Scientist: The target is an N-acetylglutamate synthase-like GNAT family acetyltransferase from Arthrobacter: MTTIRESRPSDMPGLAALRAAWAAEQESALQGDPAFEAAFRDWMEANPRKFFVADHDGELVGMLNLMIFERMPKPGTETSCWVYLGNAYVLPDFRNGGIGGRLVEASIGFSQSIKAVRIVLSPSAESRDFYARLGFRSAGELNLLRL

The starting minibinder is: SNKSLYEQVLEWAMENKDKYATAEVAREAAAIVYAMYEDGELSEAQVKQIPPSHRKIAYAIVKKFFPEDFQS

Structure prediction before any mutation:
């Protein structure tokens, strides 16, 4: 059974393992690093993000995270923020079962709960259609002439 | 060039990443700085909300592309 939830402090080893698995998938010659979990913990402490995880019977099989950016207040407008969604990853054996969509849906729900005005991400070529099906649109590209 | 402004920012960040960051950090920084620019809120206060690992390349991007839009 797979549960989608916010991370908790005890998830740090599982998150580090997912990051290592992601790196290994992209770099086939990548060697294990026994110091990586401690380095990842130190990085998380210095770089706070909101993590969502896919928990399959006590094992983390997917993750993503959100960075939250507060906007300058405007008179007559509620205080607001926007969100960057990054580092989405699902273990290969767990792909195409809807886990990625459930992770993104959870992050959308959270972003709405904090009244974020938009979610921004930079998709890979392979993930563009996936995010489009979830309602993400290209931001449009500006044309610019500088003089 | 036929490249959009965001594509130019991203390409520059990726070409210069080894001086400032990893590839992943450079990509995130490009997207975030561009989003702040597009929102009209590109400023030092906003950039300081970015994780420390991203700030060197974020400031480099600002200096290269948005020096007159940056608000202190």
């Amino acid at each position: 059974m797979t549960t989608i939830r916010e991370s908790r402090p005890s998830d740090m080893p599982g998150l580090a393992a997912l990051r290592a698995a992601w790196a290994a998938e992209q770099e086939s010659a990548l060697q294990g690093d026994p110091a990586f979990e401690a380095a990842f913990r130190d990085w998380m402490e210095a770089n706070p993000r909101k993590f969502f995880v896919a928990d399959h019977d006590g094992e983390l099989v997917g993750m993503l995270n959100l960075m939250i950016f507060e906007r300058m207040p405007k008179p007559g407008t509620e205080t607001s923020c926007w969100v960057y969604l990054g580092n989405a990853y699902v273990l290969p054996d767990f792909r195409n079962g809807g886990i990625g969509g459930r992770l993104v849906e959870a992050s959308i729900g959270f972003s709405q709960s904090i009244k974020a005005v938009r979610i921004v991400l930079s998709p890979s070529a392979e993930s563009r259609d996936f995010y489009a099906r979830l309602g993400f649109r290209s931001a449009g590209e500006l044309n610019l002439l500088r003089l | 060039s036929n490249k959009s402004l965001y594509e130019q920012v991203l390409e520059w960040a990726m070409e210069n990443k080894d001086k400032y960051a990893t590839a992943e950090v450079a990509r995130e920084a490009a997207a975030i700085v561009y989003a702040m620019y597009e929102d009209g809120e590109l400023s030092e206060a906003q950039v300081k909300q970015i994780p420390p690992s991203h700030r060197k390349i974020a400031y480099a991007i600002v200096k290269k592309f948005f020096p007159e839009d940056f608000q202190s």

Every structure and effect on binding here is a computed prediction, not a measurement.

In the binder, Lys3→Glu and Thr22→Asp change loop residues with no steady target contact. Good idea or bad idea?

Colleague: Neither, really. Predicted binding holds steady, so we keep the starting design. Neither new residue makes a lasting contact, though binder Glu24 loses its hydrogen bond to target Asn87.

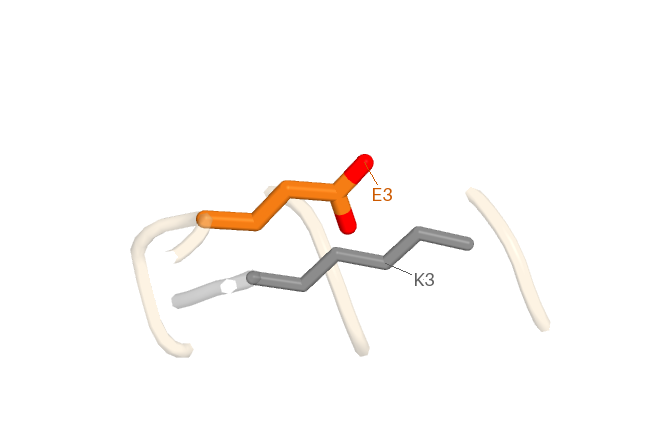
Lys3→Glu, with no target residue near enough to draw; close-ups show old side chains gray, new ones orange and target residues blue. These views use one predicted model apiece and draw its polar contacts as dashes; the description keeps to bonds found in a majority of the models.

Scientist: That Glu24 also forms a salt bridge with target Arg19. What's your best estimate of how Glu24→Asp affects binding?

Colleague: It preserves it, by this estimate, and isn't adopted. The shorter acid still reaches Arg19 but misses Asn87, suggesting that hydrogen bond is dispensable.

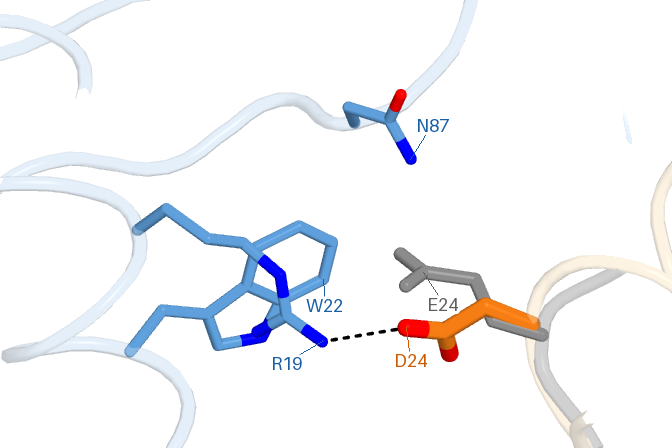
Glu24→Asp with target Arg19, Trp22 and Asn87.

Scientist: Binder Glu28 pairs with the target's Arg49, lies against its Tyr84 and hydrogen-bonds to its Asn87, while binder Phe65 has no steady contact. Is binding better with Glu28→Met and Phe65→Tyr?

Colleague: No, it's predicted to be worse. Methionine touches target Met67 and Tyr84 but gives up both polar links. That's the likely cost, although Tyr65, which makes no lasting contact, could contribute.

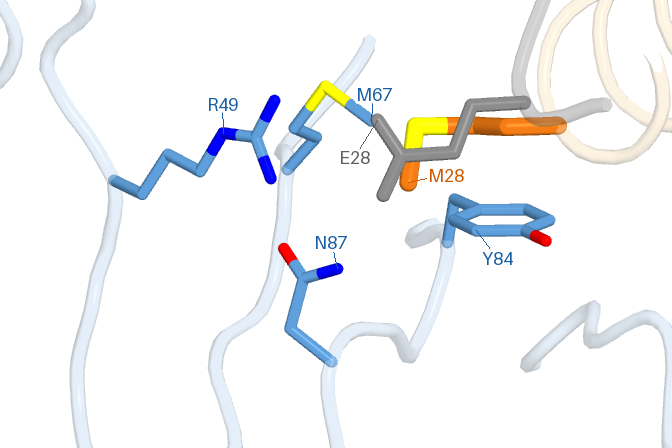
Glu28→Met with target Arg49, Met67, Tyr84 and Asn87.

Scientist: Binder Ala35 sits against target Trp82 and Val120, its backbone bonded to Arg118. Binder Glu41 pairs with target Arg71 and bonds to the Met72 backbone. Are Ala35→Tyr and Glu41→Val likely to be harmful?

Colleague: Yes, likely very harmful. The mutant has no reliable predicted placement on the target. Tyrosine may crowd a tight spot, and valine can't form a salt bridge, but I can't separate the two.

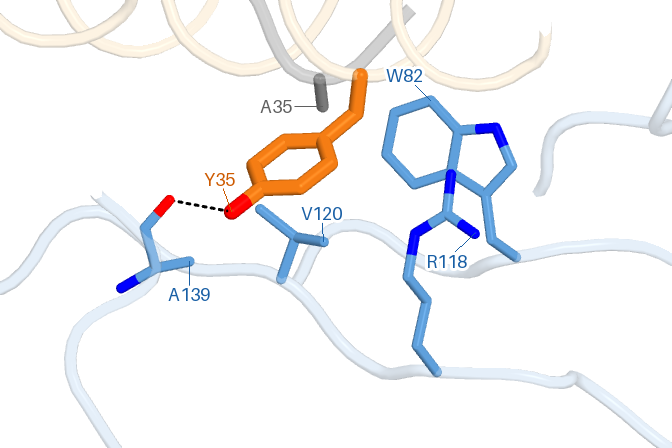
Ala35→Tyr with target Trp82, Arg118, Val120 and Ala139.

Scientist: If the binder carried Ala35→Trp and Ser53→Leu, where the serine only grazes target Asn47, would binding get stronger?

Colleague: No, it's expected to weaken. Tryptophan reaches as far as target Leu142 and Leu144, and leucine meets target Trp43 and Asn47. But binder Ile32 comes off target Trp82 and Tyr84, and binder Tyr6 loses its bond to target Ser122. The added bulk may displace better contacts.

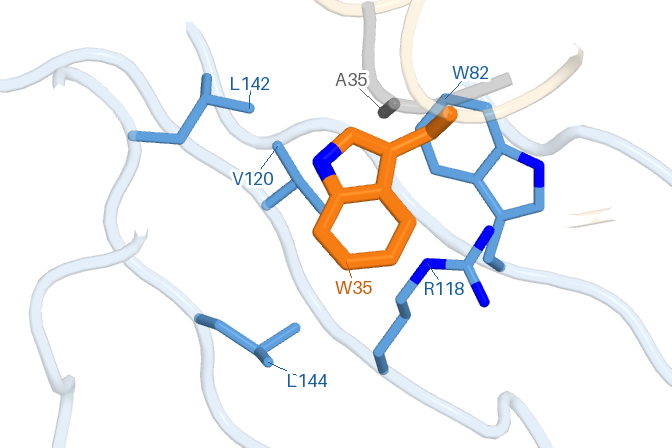
Ala35→Trp with target Trp82, Arg118, Val120, Leu142 and Leu144.

Scientist: Binder Ile32 nestles among target Met67, Phe69, Trp82 and Tyr84. Explain what Ile32→Ala does together with Glu41→Gln, at the partner of target Arg71.

Colleague: They impair predicted binding. Alanine hardly reaches that hydrophobic patch. Glutamine keeps the bond to target Met72 but has no charge for Arg71. Either loss could be responsible.

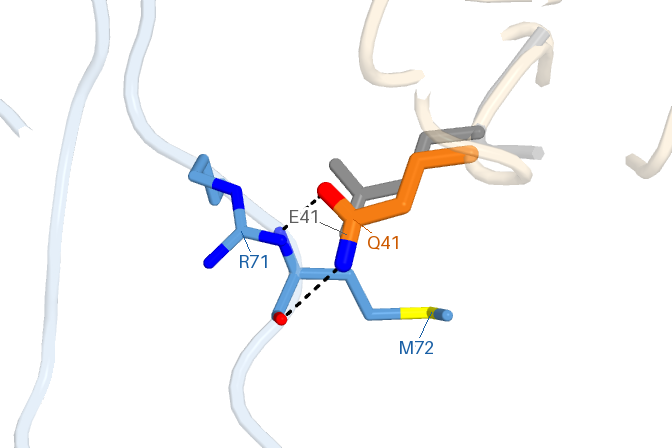
Glu41→Gln with target Arg71 and Met72.

Scientist: Try Ile32→Arg on that patch, plus Gln46→His, where the glutamine bonds to the backbone of target Glu70. Good idea or bad?

Colleague: A very bad idea in the prediction, which finds no convincing binding arrangement. Burying a charge among hydrophobic side chains is probably costly, though histidine may also forfeit the backbone bond.

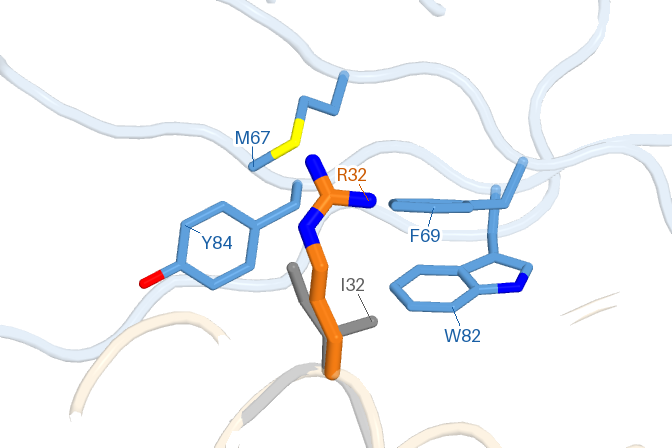
Ile32→Arg, overlaid on the earlier design's pose, with target Met67, Phe69, Trp82 and Tyr84.

Scientist: Binder Ile50 rests on target Phe69. Would you estimate that Ile50→Met strengthens, weakens or preserves binding?

Colleague: Strengthens, by this estimate, making this mutant the best design so far. Methionine rests on the same ring, and binder Ser53 gains a hydrogen bond to target Asn47. A flexible, unbranched side chain may let the loop settle more comfortably.

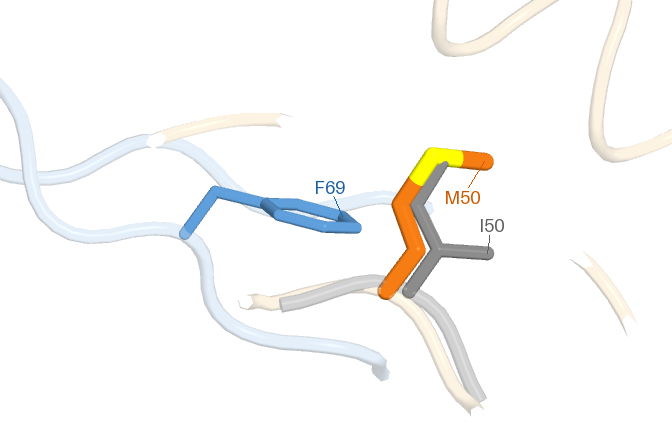
Ile50→Met with target Phe69.

Scientist: Building on Met50, is binding better with Leu10→Glu, which has no steady target contact to lose, and Ile32→Val on the hydrophobic patch?

Colleague: No, worse, as modelled. Valine keeps target Phe69 and Tyr84 but loses Met67 and Trp82, so even one carbon may matter. Glu10 makes no lasting contact, but could unsettle the binder's first helix.

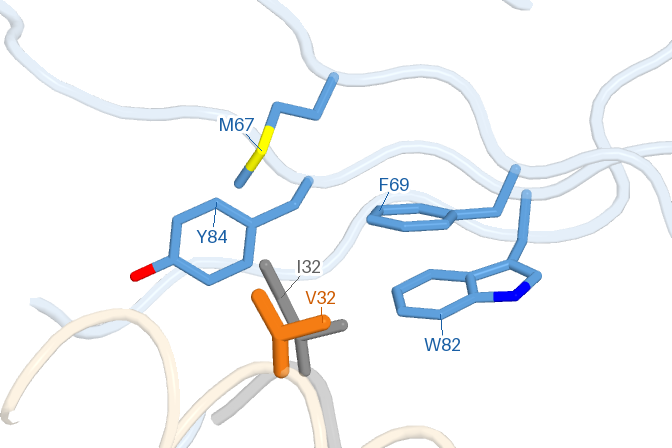
Ile32→Val with target Met67, Phe69, Trp82 and Tyr84.

Scientist: Binder Glu28 still engages target Arg49 and Tyr84, and binder Pro52 brushes target Ala46 and Asn47. Are Glu28→Leu and Pro52→Ser likely to hurt?

Colleague: Yes, likely a great deal, and no dependable complex is predicted. Leucine can't pair with Arg49, and losing proline may loosen the start of the binder's fourth helix.

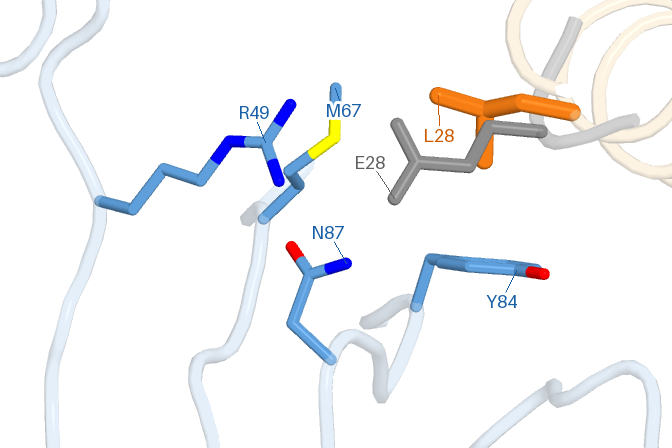
Glu28→Leu with target Arg49, Met67, Tyr84 and Asn87.

Scientist: Binder Ala35 still meets target Trp82, Arg118 and Val120, and binder Ser53 bonds to target Asn47. With Ala35→Thr and Ser53→Ala, would binding get stronger?

Colleague: Yes, it's predicted to, and both carry forward in the best design so far. Threonine keeps only Trp82. Alanine touches target Trp43 and bonds to Asn47 through its backbone. Binder Val25, Glu28 and Glu41 also gain contact with target Trp43, Met67 and Met72, respectively. Modest side chains may allow closer seating, but neither mutation can take the credit alone.

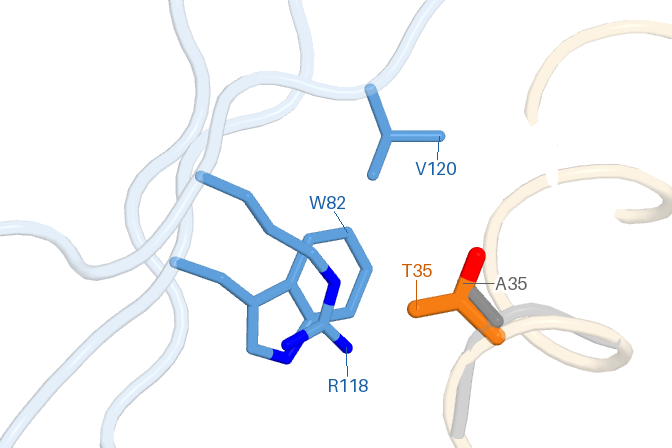
Ala35→Thr with target Trp82, Arg118 and Val120.

Scientist: Binder Leu5 now leans on target Leu142, while Pro52 skims target Ala46 and Asn47. What do Leu5→His and Pro52→Gln do?

Colleague: They impair binding in the model. Gln52 makes a backbone bond to Asn47, but histidine scarcely touches Leu142, and binder Val25 leaves target Trp43. The lost hydrophobic contact may outweigh the new bond.

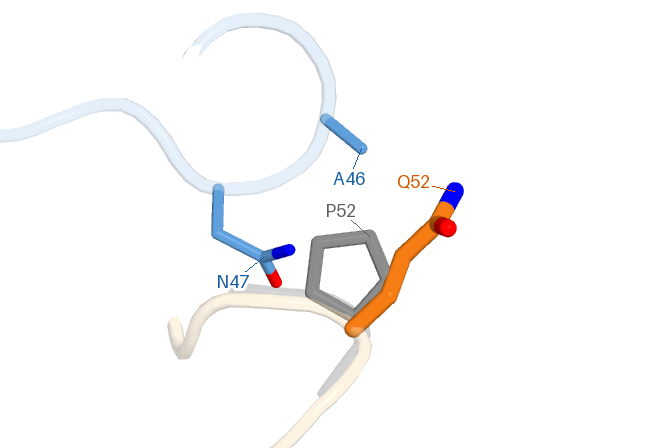
Pro52→Gln with target Ala46 and Asn47.

Scientist: Asn2→Glu and Phe70→Tyr alter the binder's ends, where neither residue holds on to the target. Good idea or bad?

Colleague: Neither. Predicted binding stays about level, presumably because the replacements make no steady contact either. We don't keep them.

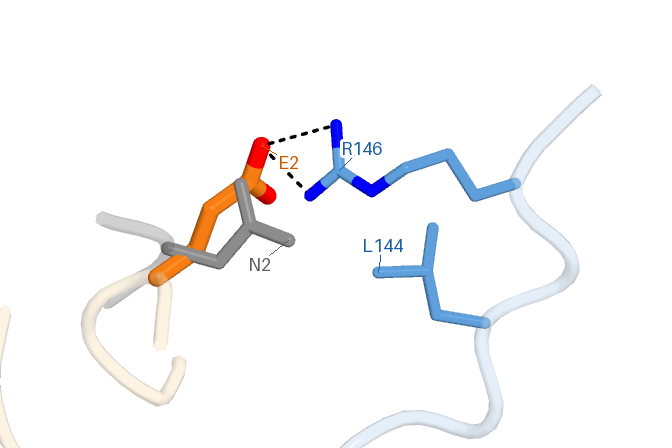
Asn2→Glu with target Leu144 and Arg146.

Scientist: Binder Lys3 grazes target Leu144, and Glu41 holds target Arg71 and Met72. What's your estimate for Lys3→Tyr with Glu41→Arg?

Colleague: They weaken binding, by this estimate. Tyr3 finds no lasting partner. Arginine keeps the backbone bond to Met72 but puts positive charge beside target Arg71 and Lys74, so repulsion is a plausible cause.

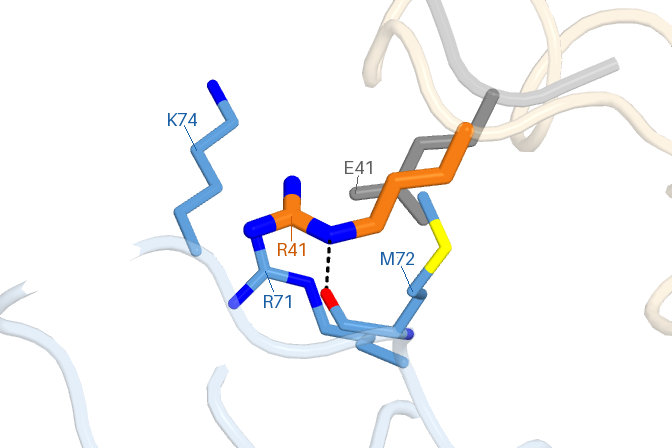
Glu41→Arg with target Arg71, Met72 and Lys74.

Scientist: Binder Val25 touches target Trp43, and binder His54 hydrogen-bonds to target Arg49. Is binding better with Val25→Leu and His54→Asn?

Colleague: Yes, better, as predicted, so both join the best design so far. Asparagine keeps the Arg49 bond, leucine only brushes Trp43 and Arg49, and binder Pro52 settles against target Asn47. Those small shifts don't clearly explain the gain.

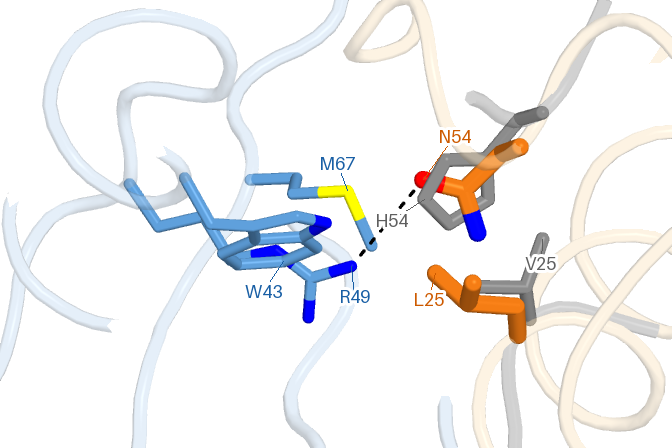
His54→Asn and Val25→Leu with target Trp43, Arg49 and Met67.

Scientist: Binder Glu28 now contacts target Arg49, Met67, Tyr84 and Asn87, and binder Pro51 lies against target Asn47 and Met67. Would Glu28→Trp and Pro51→Glu be harmful?

Colleague: Yes, likely severely so, with no trustworthy docked arrangement predicted. A bulky ring replaces the acid and a charge replaces a snug proline, and either could disrupt the fit.

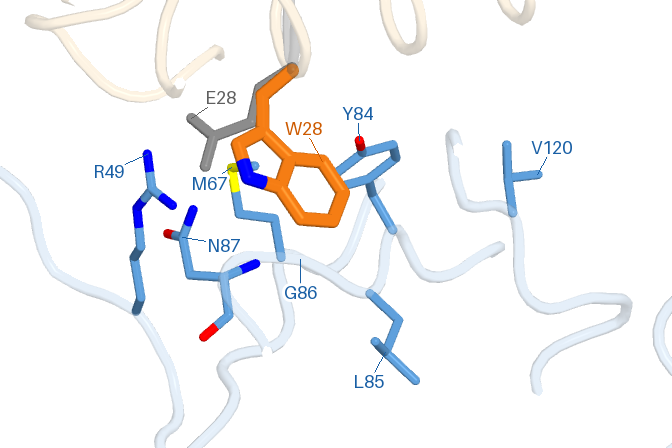
Glu28→Trp, overlaid on the earlier design's pose, with target residues including Arg49, Met67, Tyr84 and Asn87.

Scientist: If the binder carried only Glu41→Tyr, at the residue gripping target Arg71 and Met72, would binding get stronger?

Colleague: No, it's expected to weaken. Tyrosine lies against Met72 but loses the salt bridge and the backbone bond. With no other mutation involved, this suggests a ring can't replace those polar links.

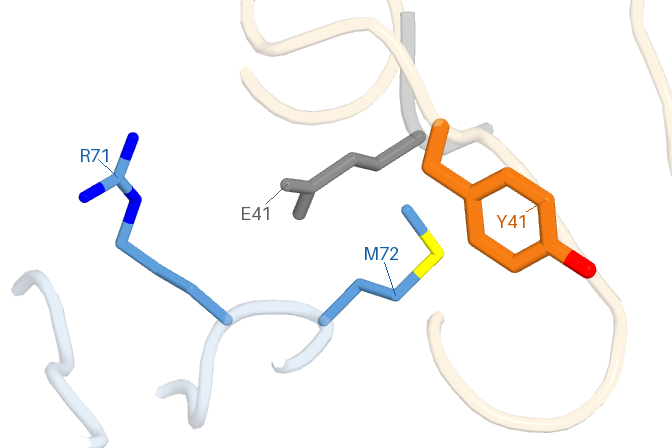
Glu41→Tyr with target Arg71 and Met72.

Scientist: Explain what Glu28→Ile does alone, at the residue linked to target Arg49, Met67, Tyr84 and Asn87.

Colleague: It sharply impairs predicted binding. Isoleucine keeps only Tyr84, and binder Tyr6 loses its bond to target Ser122. Every replacement tried at 28 removes the acid and belongs to a poorer mutant, so the polar links probably anchor this helix.

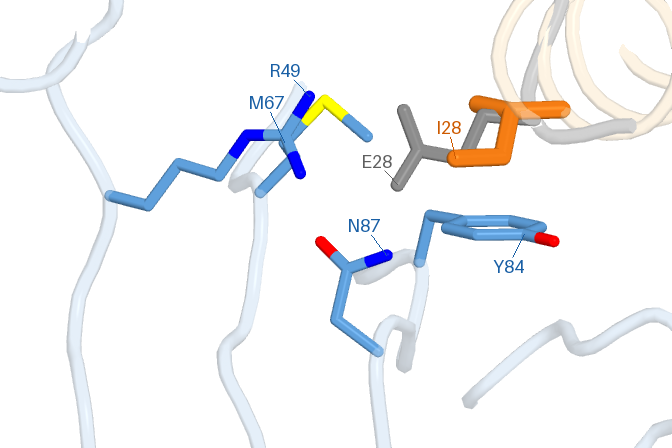
Glu28→Ile with target Arg49, Met67, Tyr84 and Asn87.

Scientist: Binder Met36 covers target Phe69 and Trp82, and binder Ala53 meets target Trp43 and Asn47. Met36→Val with Ala53→Met: good idea or bad?

Colleague: Bad; predicted binding drops steeply. Valine loses Phe69 and hardly reaches Trp82, which may leave the hydrophobic patch underfilled. Met53 keeps alanine's partners, but its bulk could also contribute.

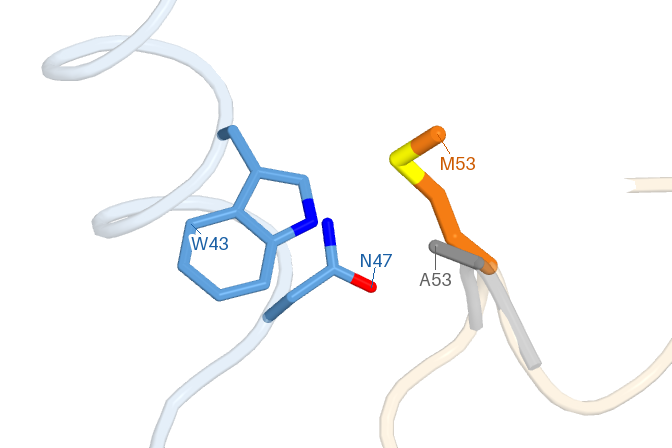
Ala53→Met with target Trp43 and Asn47.

Scientist: Which design comes out best overall?

Colleague: The one carrying Val25→Leu, Ala35→Thr, Ile50→Met, Ser53→Ala and His54→Asn. It's predicted to bind far better than the start, with a confidently modelled interface: SNKSLYEQVLEWAMENKDKYATAELAREAAAIVYTMYEDGELSEAQVKQMPPANRKIAYAIVKKFFPEDFQS

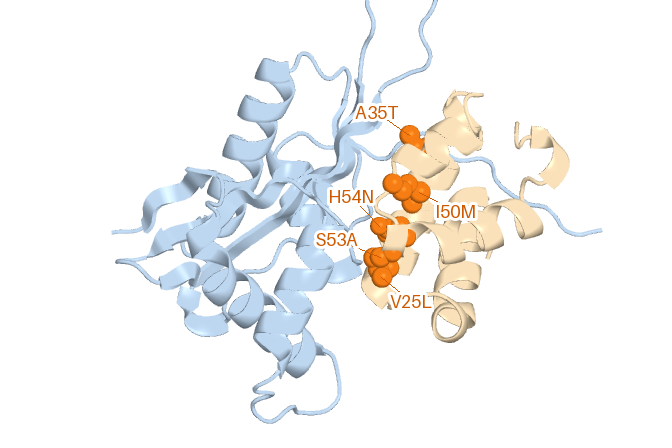
The final complex, with the target pale blue, the binder pale orange and side chains that differ from the start as orange spheres.

Scientist: So what does this target want from a binder?

Colleague: The predictions favor a well-filled hydrophobic center flanked by acids. Binder Ile32, Met36 and Met50 cover the patch formed by target Met67, Phe69, Trp82 and Tyr84. Binder Glu28 pairs with target Arg49, and Glu41 with target Arg71, and single mutations support keeping both. Binder Asp39, never varied, pairs with target Arg71 and Arg118, while either acid at 24 suits target Arg19.

On evidence from paired mutations, they also favor modest side chains at binder positions 35 and 53, prolines at 51 and 52, and a hydrogen-bonding residue at 54. They argue against shrinking 32 or 36, burying a charge at 32, putting large rings at 35, placing positive charge at 41, or trading the acids at 28 and 41 for hydrophobic residues.